# Designing a nanobody against protein Smf

The target is protein Smf from Geodia barretti: MTTSTDQAKYWVAFNRISTIGRARFAILESYFGDLETAWRAGSSDLAAAGLDQRSVRAIVSRRPSISPDAEWERLEKLGIDAITVRDPAYPSLLREVYDYPPVLYVKAQYPA

The starting nanobody, numbered sequentially along the chain, is: QVQLQESGGGLVQAGGSLRLSCAASGSTSNIYLMGWYRQAPGKEREFVAGINSDGNTFYADSVKGRFTISRDNAKNTVYLQMNSLKPEDTAVYYCAVFRLLRGGMVGGKPVFDFYWGQGTQVTVSS

The two are predicted to dock like this:
Amino acid sequence: MTTSTDQAKYWVAFNRISTIGRARFAILESYFGDLETAWRAGSSDLAAAGLDQRSVRAIVSRRPSISPDAEWERLEKLGIDAITVRDPAYPSLLREVYDYPPVLYVKAQYPA
Amino acid sequence: QVQLQESGGGLVQAGGSLRLSCAASGSTSNIYLMGWYRQAPGKEREFVAGINSDGNTFYADSVKGRFTISRDNAKNTVYLQMNSLKPEDTAVYYCAVFRLLRGGMVGGKPVFDFYWGQGTQVTVSS
Repeated sequence: MTTSTDQAKYWVAFNRISTIGRARFAILESYFGDLETAWRAGSSDLAAAGLDQRSVRAIVSRRPSISPDAEWERLEKLGIDAITVRDPAYPSLLREVYDYPPVLYVKAQYPA
Repeated sequence: QVQLQESGGGLVQAGGSLRLSCAASGSTSNIYLMGWYRQAPGKEREFVAGINSDGNTFYADSVKGRFTISRDNAKNTVYLQMNSLKPEDTAVYYCAVFRLLRGGMVGGKPVFDFYWGQGTQVTVSS
């Protein structure tokens, strides 16, 4: 139900890659089962998952400069929550927009 | 900071109509979505209707065809026209605003904040 902390950082990491929107998150999830596995996948496996060549190249070229742990630590230091579309906390109002973000960044400590 | 003030709630007979208003004030320039949630006694808060900055509207299945959301951008006010009211529509109705946090970016992506109003009671008698 809820994306675990150790999985959420891979959602945050992929979210750094501009070509990877909600459709491509779904492709990665469906093929690899989780985004941690997808993050480690080589270009041939990413292509086999059904990603277009542009997206495969973007992942391979950008991934070495993106640390999931560092991305997560940055969010914590800034007081920013990352809520994935798989989390029950993801606002239902936002799910209704046609191009909703797969990872939502909200300033922490906002009232319910 | 955004302040939300709901109005227009009350007691109405089944089959009747009410119009709710929610005025947003304060730092309203970056409002992304506005909408309504409701909470009946003993139940969790649930989505009712929403409207985005492009004017696209969204509704829960339970209210489609009966409720209409609209927005006056000049006044930063959202309205909920509720027709053909049923006793099961009885709830506290909350205005909600989803705002882009000005200057808030992380990893090239926008950061948001979220605001609720204090709520307005709607009671539908049989």

All structures and effects on binding described here are computed predictions, not measurements.

## Tyrosine 32 to phenylalanine, leucine 33 to threonine, leucine 101 to proline, valine 111 to glycine

These substitutions bring a large predicted loss of binding relative to the starting design. The mutant cannot be placed reliably, so only the old contacts guide us. Binder Val111 rests on target Ile80, Tyr105 and Val106, and binder Leu33 on target Leu93, Leu94 and Val97. Glycine and threonine plausibly weaken both hydrophobic patches at once.

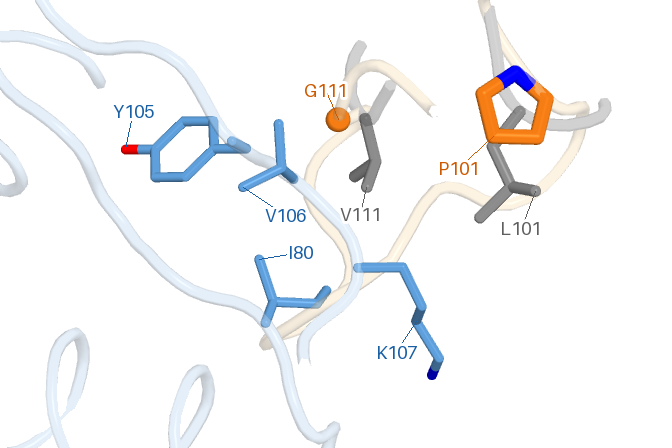
Valine 111 to glycine and leucine 101 to proline, overlaid on the earlier pose near target Ile80, Tyr105, Val106 and Lys107, with old side chains gray, new ones orange and target residues blue. Only one of the repeated predictions is pictured each time, with dashes for its possible hydrogen bonds; the description keeps to bonds found in a majority of the models.

## Leucine 33 to phenylalanine, phenylalanine 58 to leucine, valine 106 to proline, glycine 107 to lysine

For this mutant, the modelled interface is far weaker than the starting one, again with no dependable pose. In the starting design, binder Val106 in CDR3 sits against target Leu75, Ile80 and Tyr105. Proline may distort that loop, while the new lysine could put a positive charge beside target Arg16.

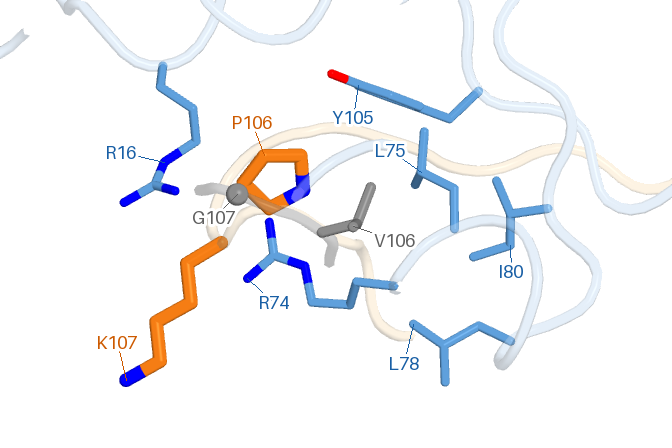
Valine 106 to proline and glycine 107 to lysine, with target Arg16, Leu75, Ile80 and Tyr105.

## Tyrosine 32 to aspartate, glycine 35 to aspartate, lysine 109 to leucine

Here the substitutions sharply lower predicted affinity, and no trustworthy pose emerges. Both aspartates replace CDR1 residues that graze the target's hydrophobic Leu93, Leu94 or Val97, poor company for a charge. Leucine also removes the long, polar binder side chain that lies along target Asn15 and Tyr105.

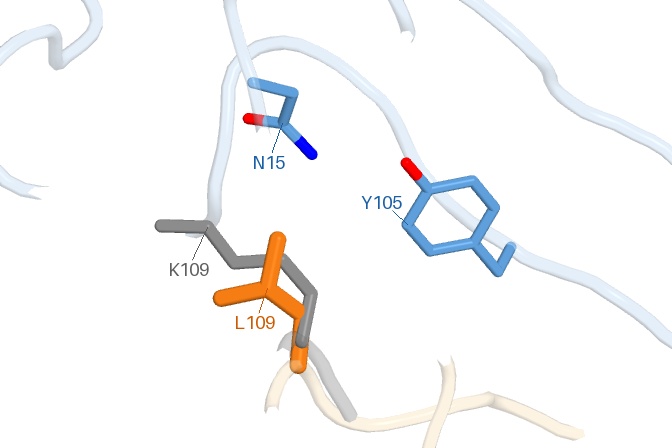
Lysine 109 to leucine, with target Asn15 and Tyr105.

## Serine 53 to tryptophan, phenylalanine 98 to leucine, lysine 109 to arginine

Versus the starting design, this mutant is predicted to bind better. Binder Arg109 keeps the lysine's packing and adds hydrogen bonds to target Asn15 and to the backbone of target Asn15, Ile17 and Ile20. A guanidinium group can donate to several carbonyls at once, making it the likeliest contributor, though it is not tested alone.

Binder Leu98 keeps target Leu94 but loses Leu104, and binder Trp53 makes no persistent contact. All three substitutions carry forward.

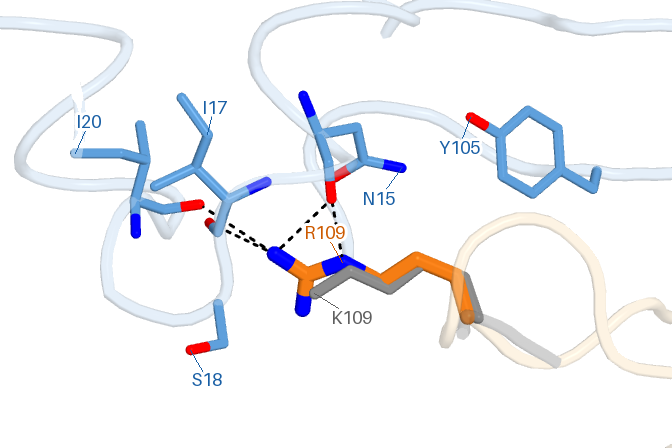
Lysine 109 to arginine, with target Asn15, Ile17, Ile20 and Tyr105.

## Methionine 34 to valine, aspartate 113 to tryptophan

With this pair, computed binding drops below the best design so far. Binder Trp113 reaches target Lys107 and Gln109, whereas the aspartate only brushed target Val106. Binder position 34 stays marginal. The contacts do not explain the drop, although losing an acid near the target lysine may matter.

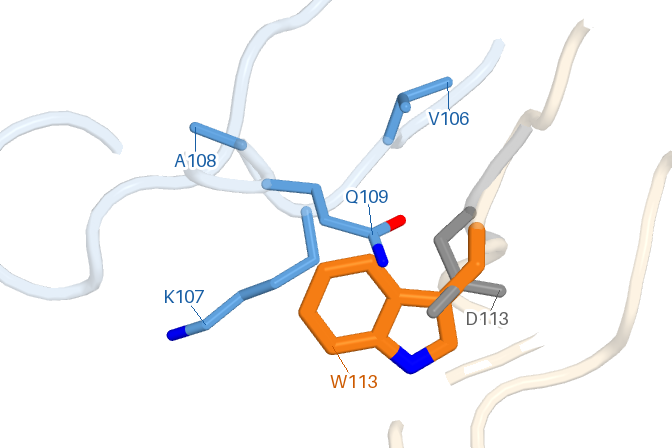
Aspartate 113 to tryptophan, with target Val106, Lys107 and Gln109.

## Tyrosine 32 to phenylalanine, valine 106 to isoleucine, aspartate 113 to tyrosine

The predicted consequence is a severe impairment of binding. Binder Ile106 gains target Arg74 but loses Ile80, and binder Tyr113 leans on target Lys107 and Gln109. Meanwhile binder Leu101 leaves target Lys107, and binder Arg109 loses its bond to target Ile17. The added bulk may unseat CDR3, outweighing binder Phe32's new packing on target Leu94.

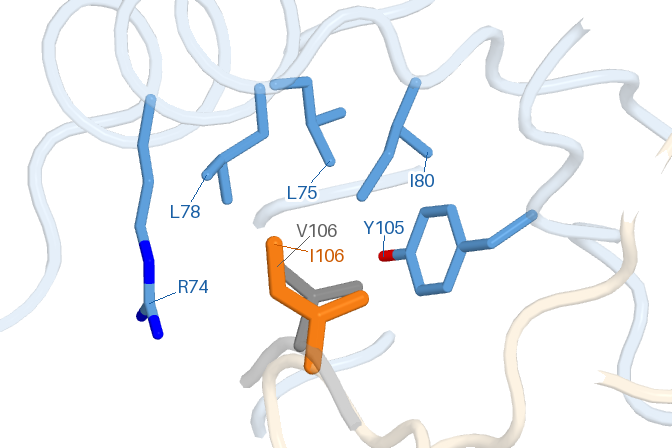
Valine 106 to isoleucine, with target Arg74, Leu75, Ile80 and Tyr105.

## Methionine 34 to tyrosine, phenylalanine 58 to arginine, glycine 107 to glutamine, phenylalanine 114 to lysine

This mutant's interface is predicted to bind less well. Binder Arg58 forms a salt bridge with target Glu96, and binder Gln107 hydrogen-bonds to target Tyr105 and the Val12 backbone. However, packing on target Pro91 and Val97 disappears, as do binder Tyr37's bonds to the backbone of target Ser92 and Leu93. The new polar contacts apparently do not compensate.

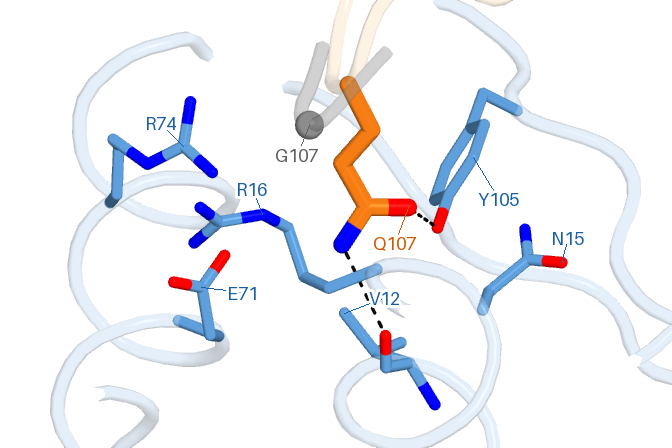
Glycine 107 to glutamine, with target Val12, Arg16 and Tyr105.

## Phenylalanine 58 to aspartate, arginine 102 to aspartate, aspartate 113 to glutamate, phenylalanine 114 to tyrosine

Together these substitutions raise predicted affinity, and all four are kept. In CDR2, binder Asp58 trades an aromatic contact with target Glu96 for a hydrogen bond to target Ser92 and packing on Leu93. Binder Tyr114 moves from target Pro91 to Val106, while binder Glu113 just reaches target Lys107 and binder Asp102 has no stable partner.

Binder Tyr37 loses its backbone bonds here too, so the mutant tolerates that loss. No single substitution can take the credit.

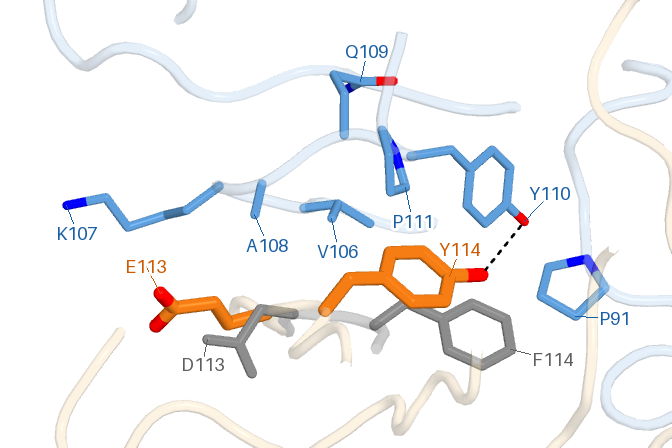
Phenylalanine 114 to tyrosine and aspartate 113 to glutamate, with target Pro91, Val106 and Lys107.

## Threonine 57 to serine, aspartate 58 to valine, glycine 107 to asparagine, arginine 109 to asparagine

Against the best design so far, this mutant is expected to bind worse. Binder Asn109 keeps only the packing on target Tyr105, probably being too short for the arginine's hydrogen bonds. Binder Val58 cannot bond to target Ser92. A new bond from binder Asn107 to target Arg74 seems insufficient compensation.

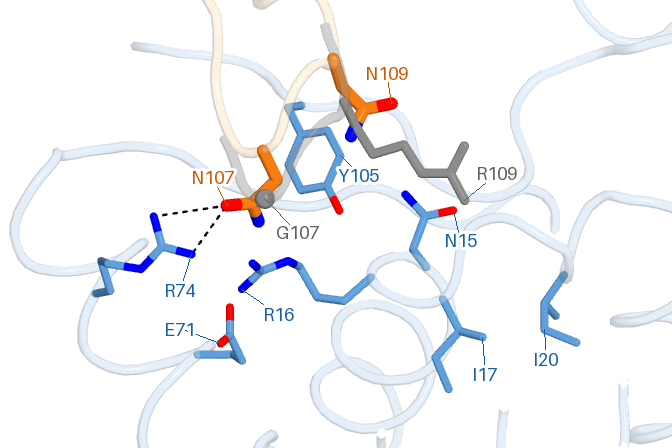
Arginine 109 to asparagine and glycine 107 to asparagine, with target Asn15, Arg16, Arg74 and Tyr105.

## Glycine 50 to arginine, isoleucine 51 to methionine, threonine 57 to isoleucine, leucine 101 to glutamate

With these in place, modelled binding falls. Binder Glu101 gains a salt bridge to target Lys107, but binder positions 51 and 57 lose their light touch on target Leu93. Binder Arg50 now presses against that leucine, and a bulky, charged residue may suit the spot poorly.

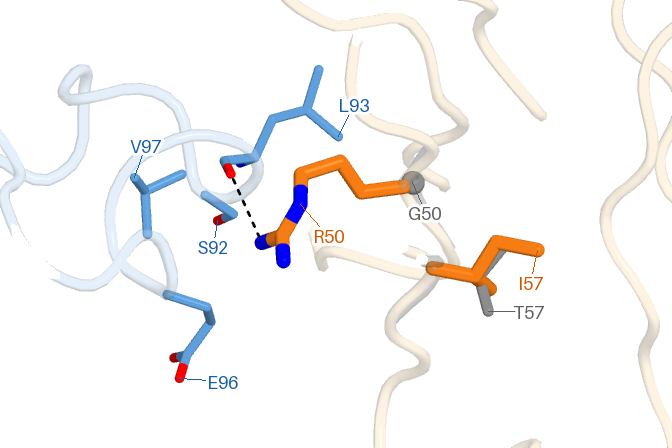
Glycine 50 to arginine and threonine 57 to isoleucine, with the old binder overlaid on the new pose near target Ser92, Leu93 and Glu96.

## Aspartate 58 to phenylalanine, valine 106 to phenylalanine, valine 111 to threonine, tyrosine 114 to leucine

What follows is a steep decline in predicted binding. Binder Thr111 holds target Tyr105 but loses Ile80, consistent with a hydroxyl being unwelcome on a hydrophobic patch. Binder Phe58 gives up the bond to target Ser92. Binder Phe106 keeps the valine's partners and adds target Arg74, but touching more residues need not mean fitting better.

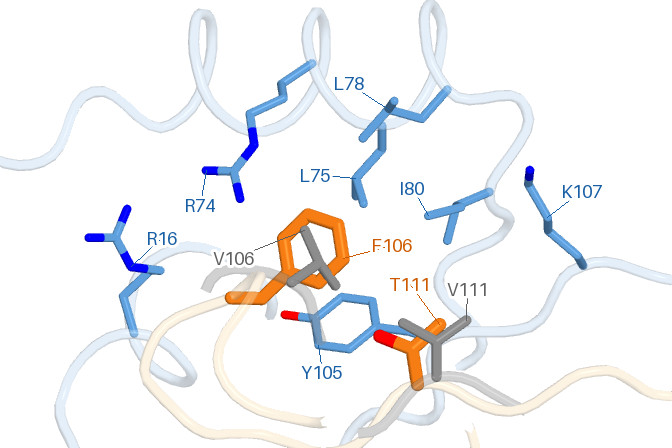
Valine 106 to phenylalanine and valine 111 to threonine, with target Arg74, Leu75, Ile80 and Tyr105.

## Leucine 33 to phenylalanine, aspartate 58 to leucine, valine 106 to leucine, glutamate 113 to tyrosine

For this mutant, the computed interface is much poorer. Binder Phe33 loses target Pro91, binder Leu58 touches target Ser92 without a hydrogen bond, and binder Tyr113 replaces the acid beside target Lys107. Binder Leu106 keeps the valine's partners. These modest changes do not readily explain so large a decline.

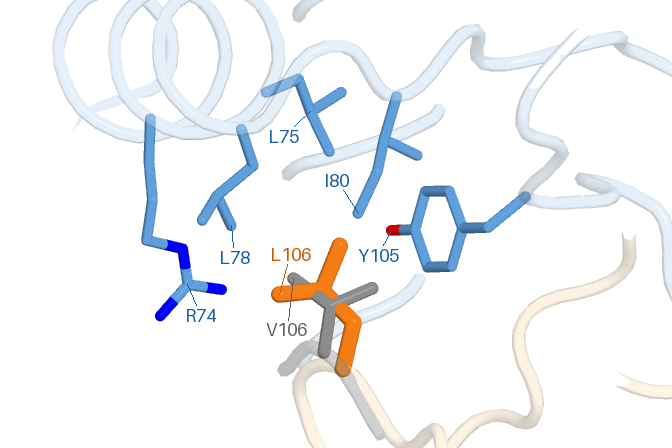
Valine 106 to leucine, with target Leu75, Ile80 and Tyr105.

## Aspartate 58 to tryptophan, phenylalanine 112 to methionine

The pair lowers predicted affinity. Binder Met112 preserves both the packing on target Leu104 and the backbone hydrogen bonds to target Tyr105 and Lys107. Binder Trp58, however, exchanges target Ser92 and Leu93 for Glu96 and Val97, and binder Asn52 also leaves target Leu93. That suggests the tryptophan as the more disruptive substitution.

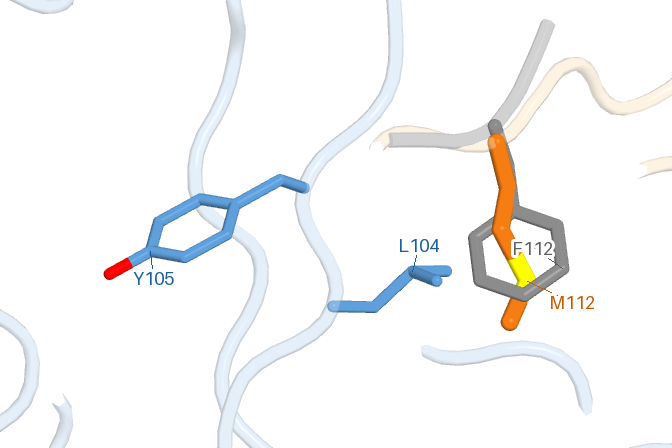
Phenylalanine 112 to methionine, with target Leu104 and Tyr105.

## Asparagine 52 to methionine, arginine 109 to glutamine

Compared with the best design so far, this mutant binds worse in the prediction. Binder Met52 still packs on target Leu93. Binder Gln109 retains target Tyr105 but none of the bonds to target Asn15, Ile17 and Ile20. Polarity alone seems inadequate without arginine's reach and charge.

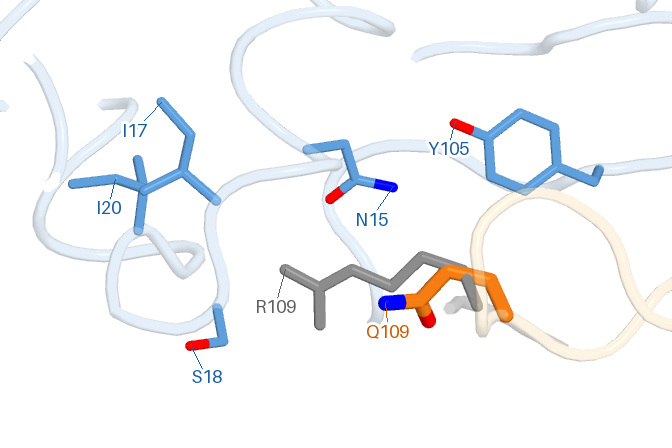
Arginine 109 to glutamine, with target Asn15, Ile17, Ile20 and Tyr105.

## Leucine 33 to isoleucine, aspartate 54 to asparagine

With these two substitutions, modelled binding rises, and both carry forward. Binder Ile33 keeps target Leu93 and swaps Pro91 for Leu94. Binder Asn54 edges toward target Glu96, Val97 and Tyr98, and binder Trp53 now packs on target Val97. Isoleucine may fit the leucine pair better, while a neutral amide may ease CDR2's approach to the glutamate.

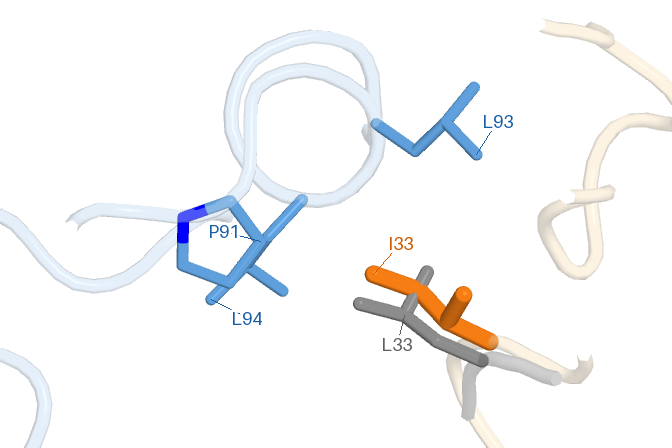
Leucine 33 to isoleucine, with target Pro91, Leu93 and Leu94.

## Tyrosine 32 to aspartate, arginine 109 to proline, proline 110 to alanine

The result is a major impairment of predicted binding, and the pose shifts. Binder Pro109 has no donor to sustain the arginine's hydrogen bonds. Binder Asp32 meets target Tyr98 instead of Leu94, and binder Asn52 loses target Leu93. Disturbing both regions together probably accounts for the shift.

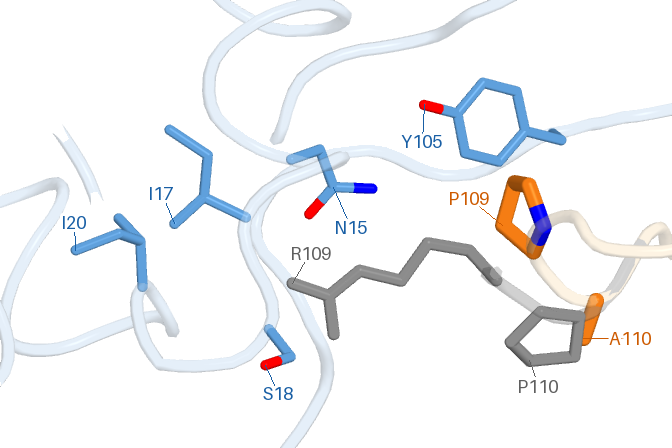
Arginine 109 to proline and proline 110 to alanine, with target Asn15, Ile17, Ile20 and Tyr105.

## Arginine 109 to tyrosine, glutamate 113 to tryptophan, tyrosine 114 to histidine

This mutant's interface is computed to be weaker. Binder Tyr109 abandons the arginine's hydrogen-bond partners, bonding to target Glu71 and packing around target Leu75, Leu78 and Ile80. Binder Val106 loses target Leu75, perhaps crowded out. New contacts from binder Trp113 and His114 along target Lys107 to Gln109 apparently fall short of offsetting this.

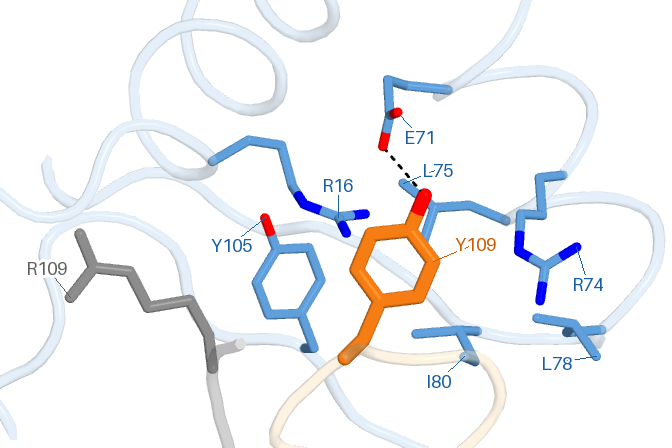
Arginine 109 to tyrosine, with the old binder overlaid on the new pose near target Glu71, Leu75, Ile80 and Tyr105.

## Asparagine 52 to leucine, leucine 101 to phenylalanine, glutamate 113 to phenylalanine, tyrosine 114 to phenylalanine

These substitutions reduce predicted affinity. Binder Leu52 cannot reproduce the hydrogen bond that Asn52 now makes to the target Leu93 backbone. Binder Phe101 leaves target Lys107, and binder Phe113 touches that lysine without a complementary charge. Binder Phe114 trades packing on target Val106 for a backbone bond. Extra hydrophobicity seems a poor substitute for specific contacts.

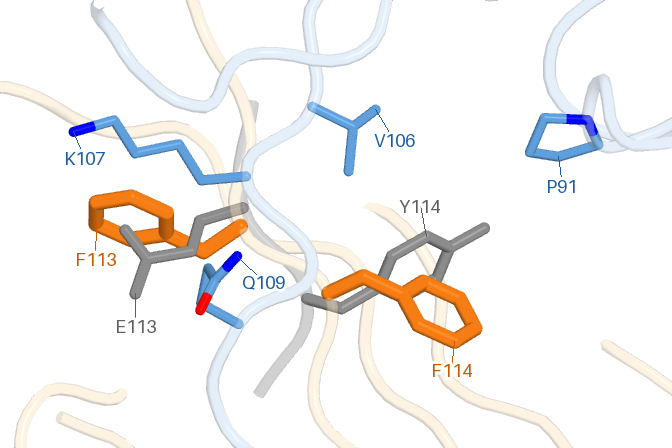
Tyrosine 114 to phenylalanine and glutamate 113 to phenylalanine, with target Val106, Lys107 and Gln109.

## The best design overall

The best design carries Ile33, Trp53, Asn54, Asp58, Leu98, Asp102, Arg109, Glu113 and Tyr114. It has a confidently modelled interface and is predicted to bind far better than the starting nanobody.

Its sequence is: QVQLQESGGGLVQAGGSLRLSCAASGSTSNIYIMGWYRQAPGKEREFVAGINWNGNTDYADSVKGRFTISRDNAKNTVYLQMNSLKPEDTAVYYCAVLRLLDGGMVGGRPVFEYYWGQGTQVTVSS

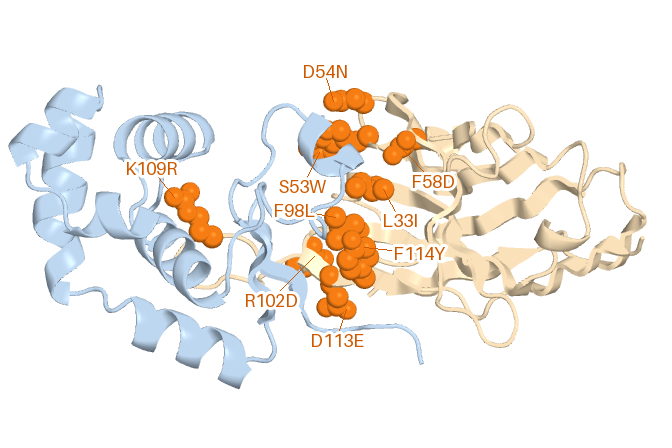
The final complex, with the target pale blue, the binder pale orange and side chains that differ from the start shown as orange spheres.

## What this target wants from a binder

No substitution is tested alone, so these preferences are inferences. Along the target's Leu104 to Lys107 strand, the predictions favor a CDR3 that pairs backbone to backbone through binder Phe112, with compact valines at binder positions 106 and 111 against target Ile80 and Tyr105. Binder position 109 favors arginine, which reaches the backbone of target Asn15, Ile17 and Ile20. Binder Leu101 and an acid at 113 flank target Lys107, and binder Tyr114 covers target Val106.

Around target Ser92 to Val97, the predictions favor hydrophobic packing from binder Tyr32, Ile33 and Trp53, alongside small hydrogen-bonding residues, binder Asn52 and Asp58.

On the binder, they argue against replacing Arg109, enlarging Val106, shrinking Val111 or making it polar, putting an aromatic ring at 113, or placing aspartate at 32. Added contacts repeatedly fail to improve predicted binding when they come at the expense of these features.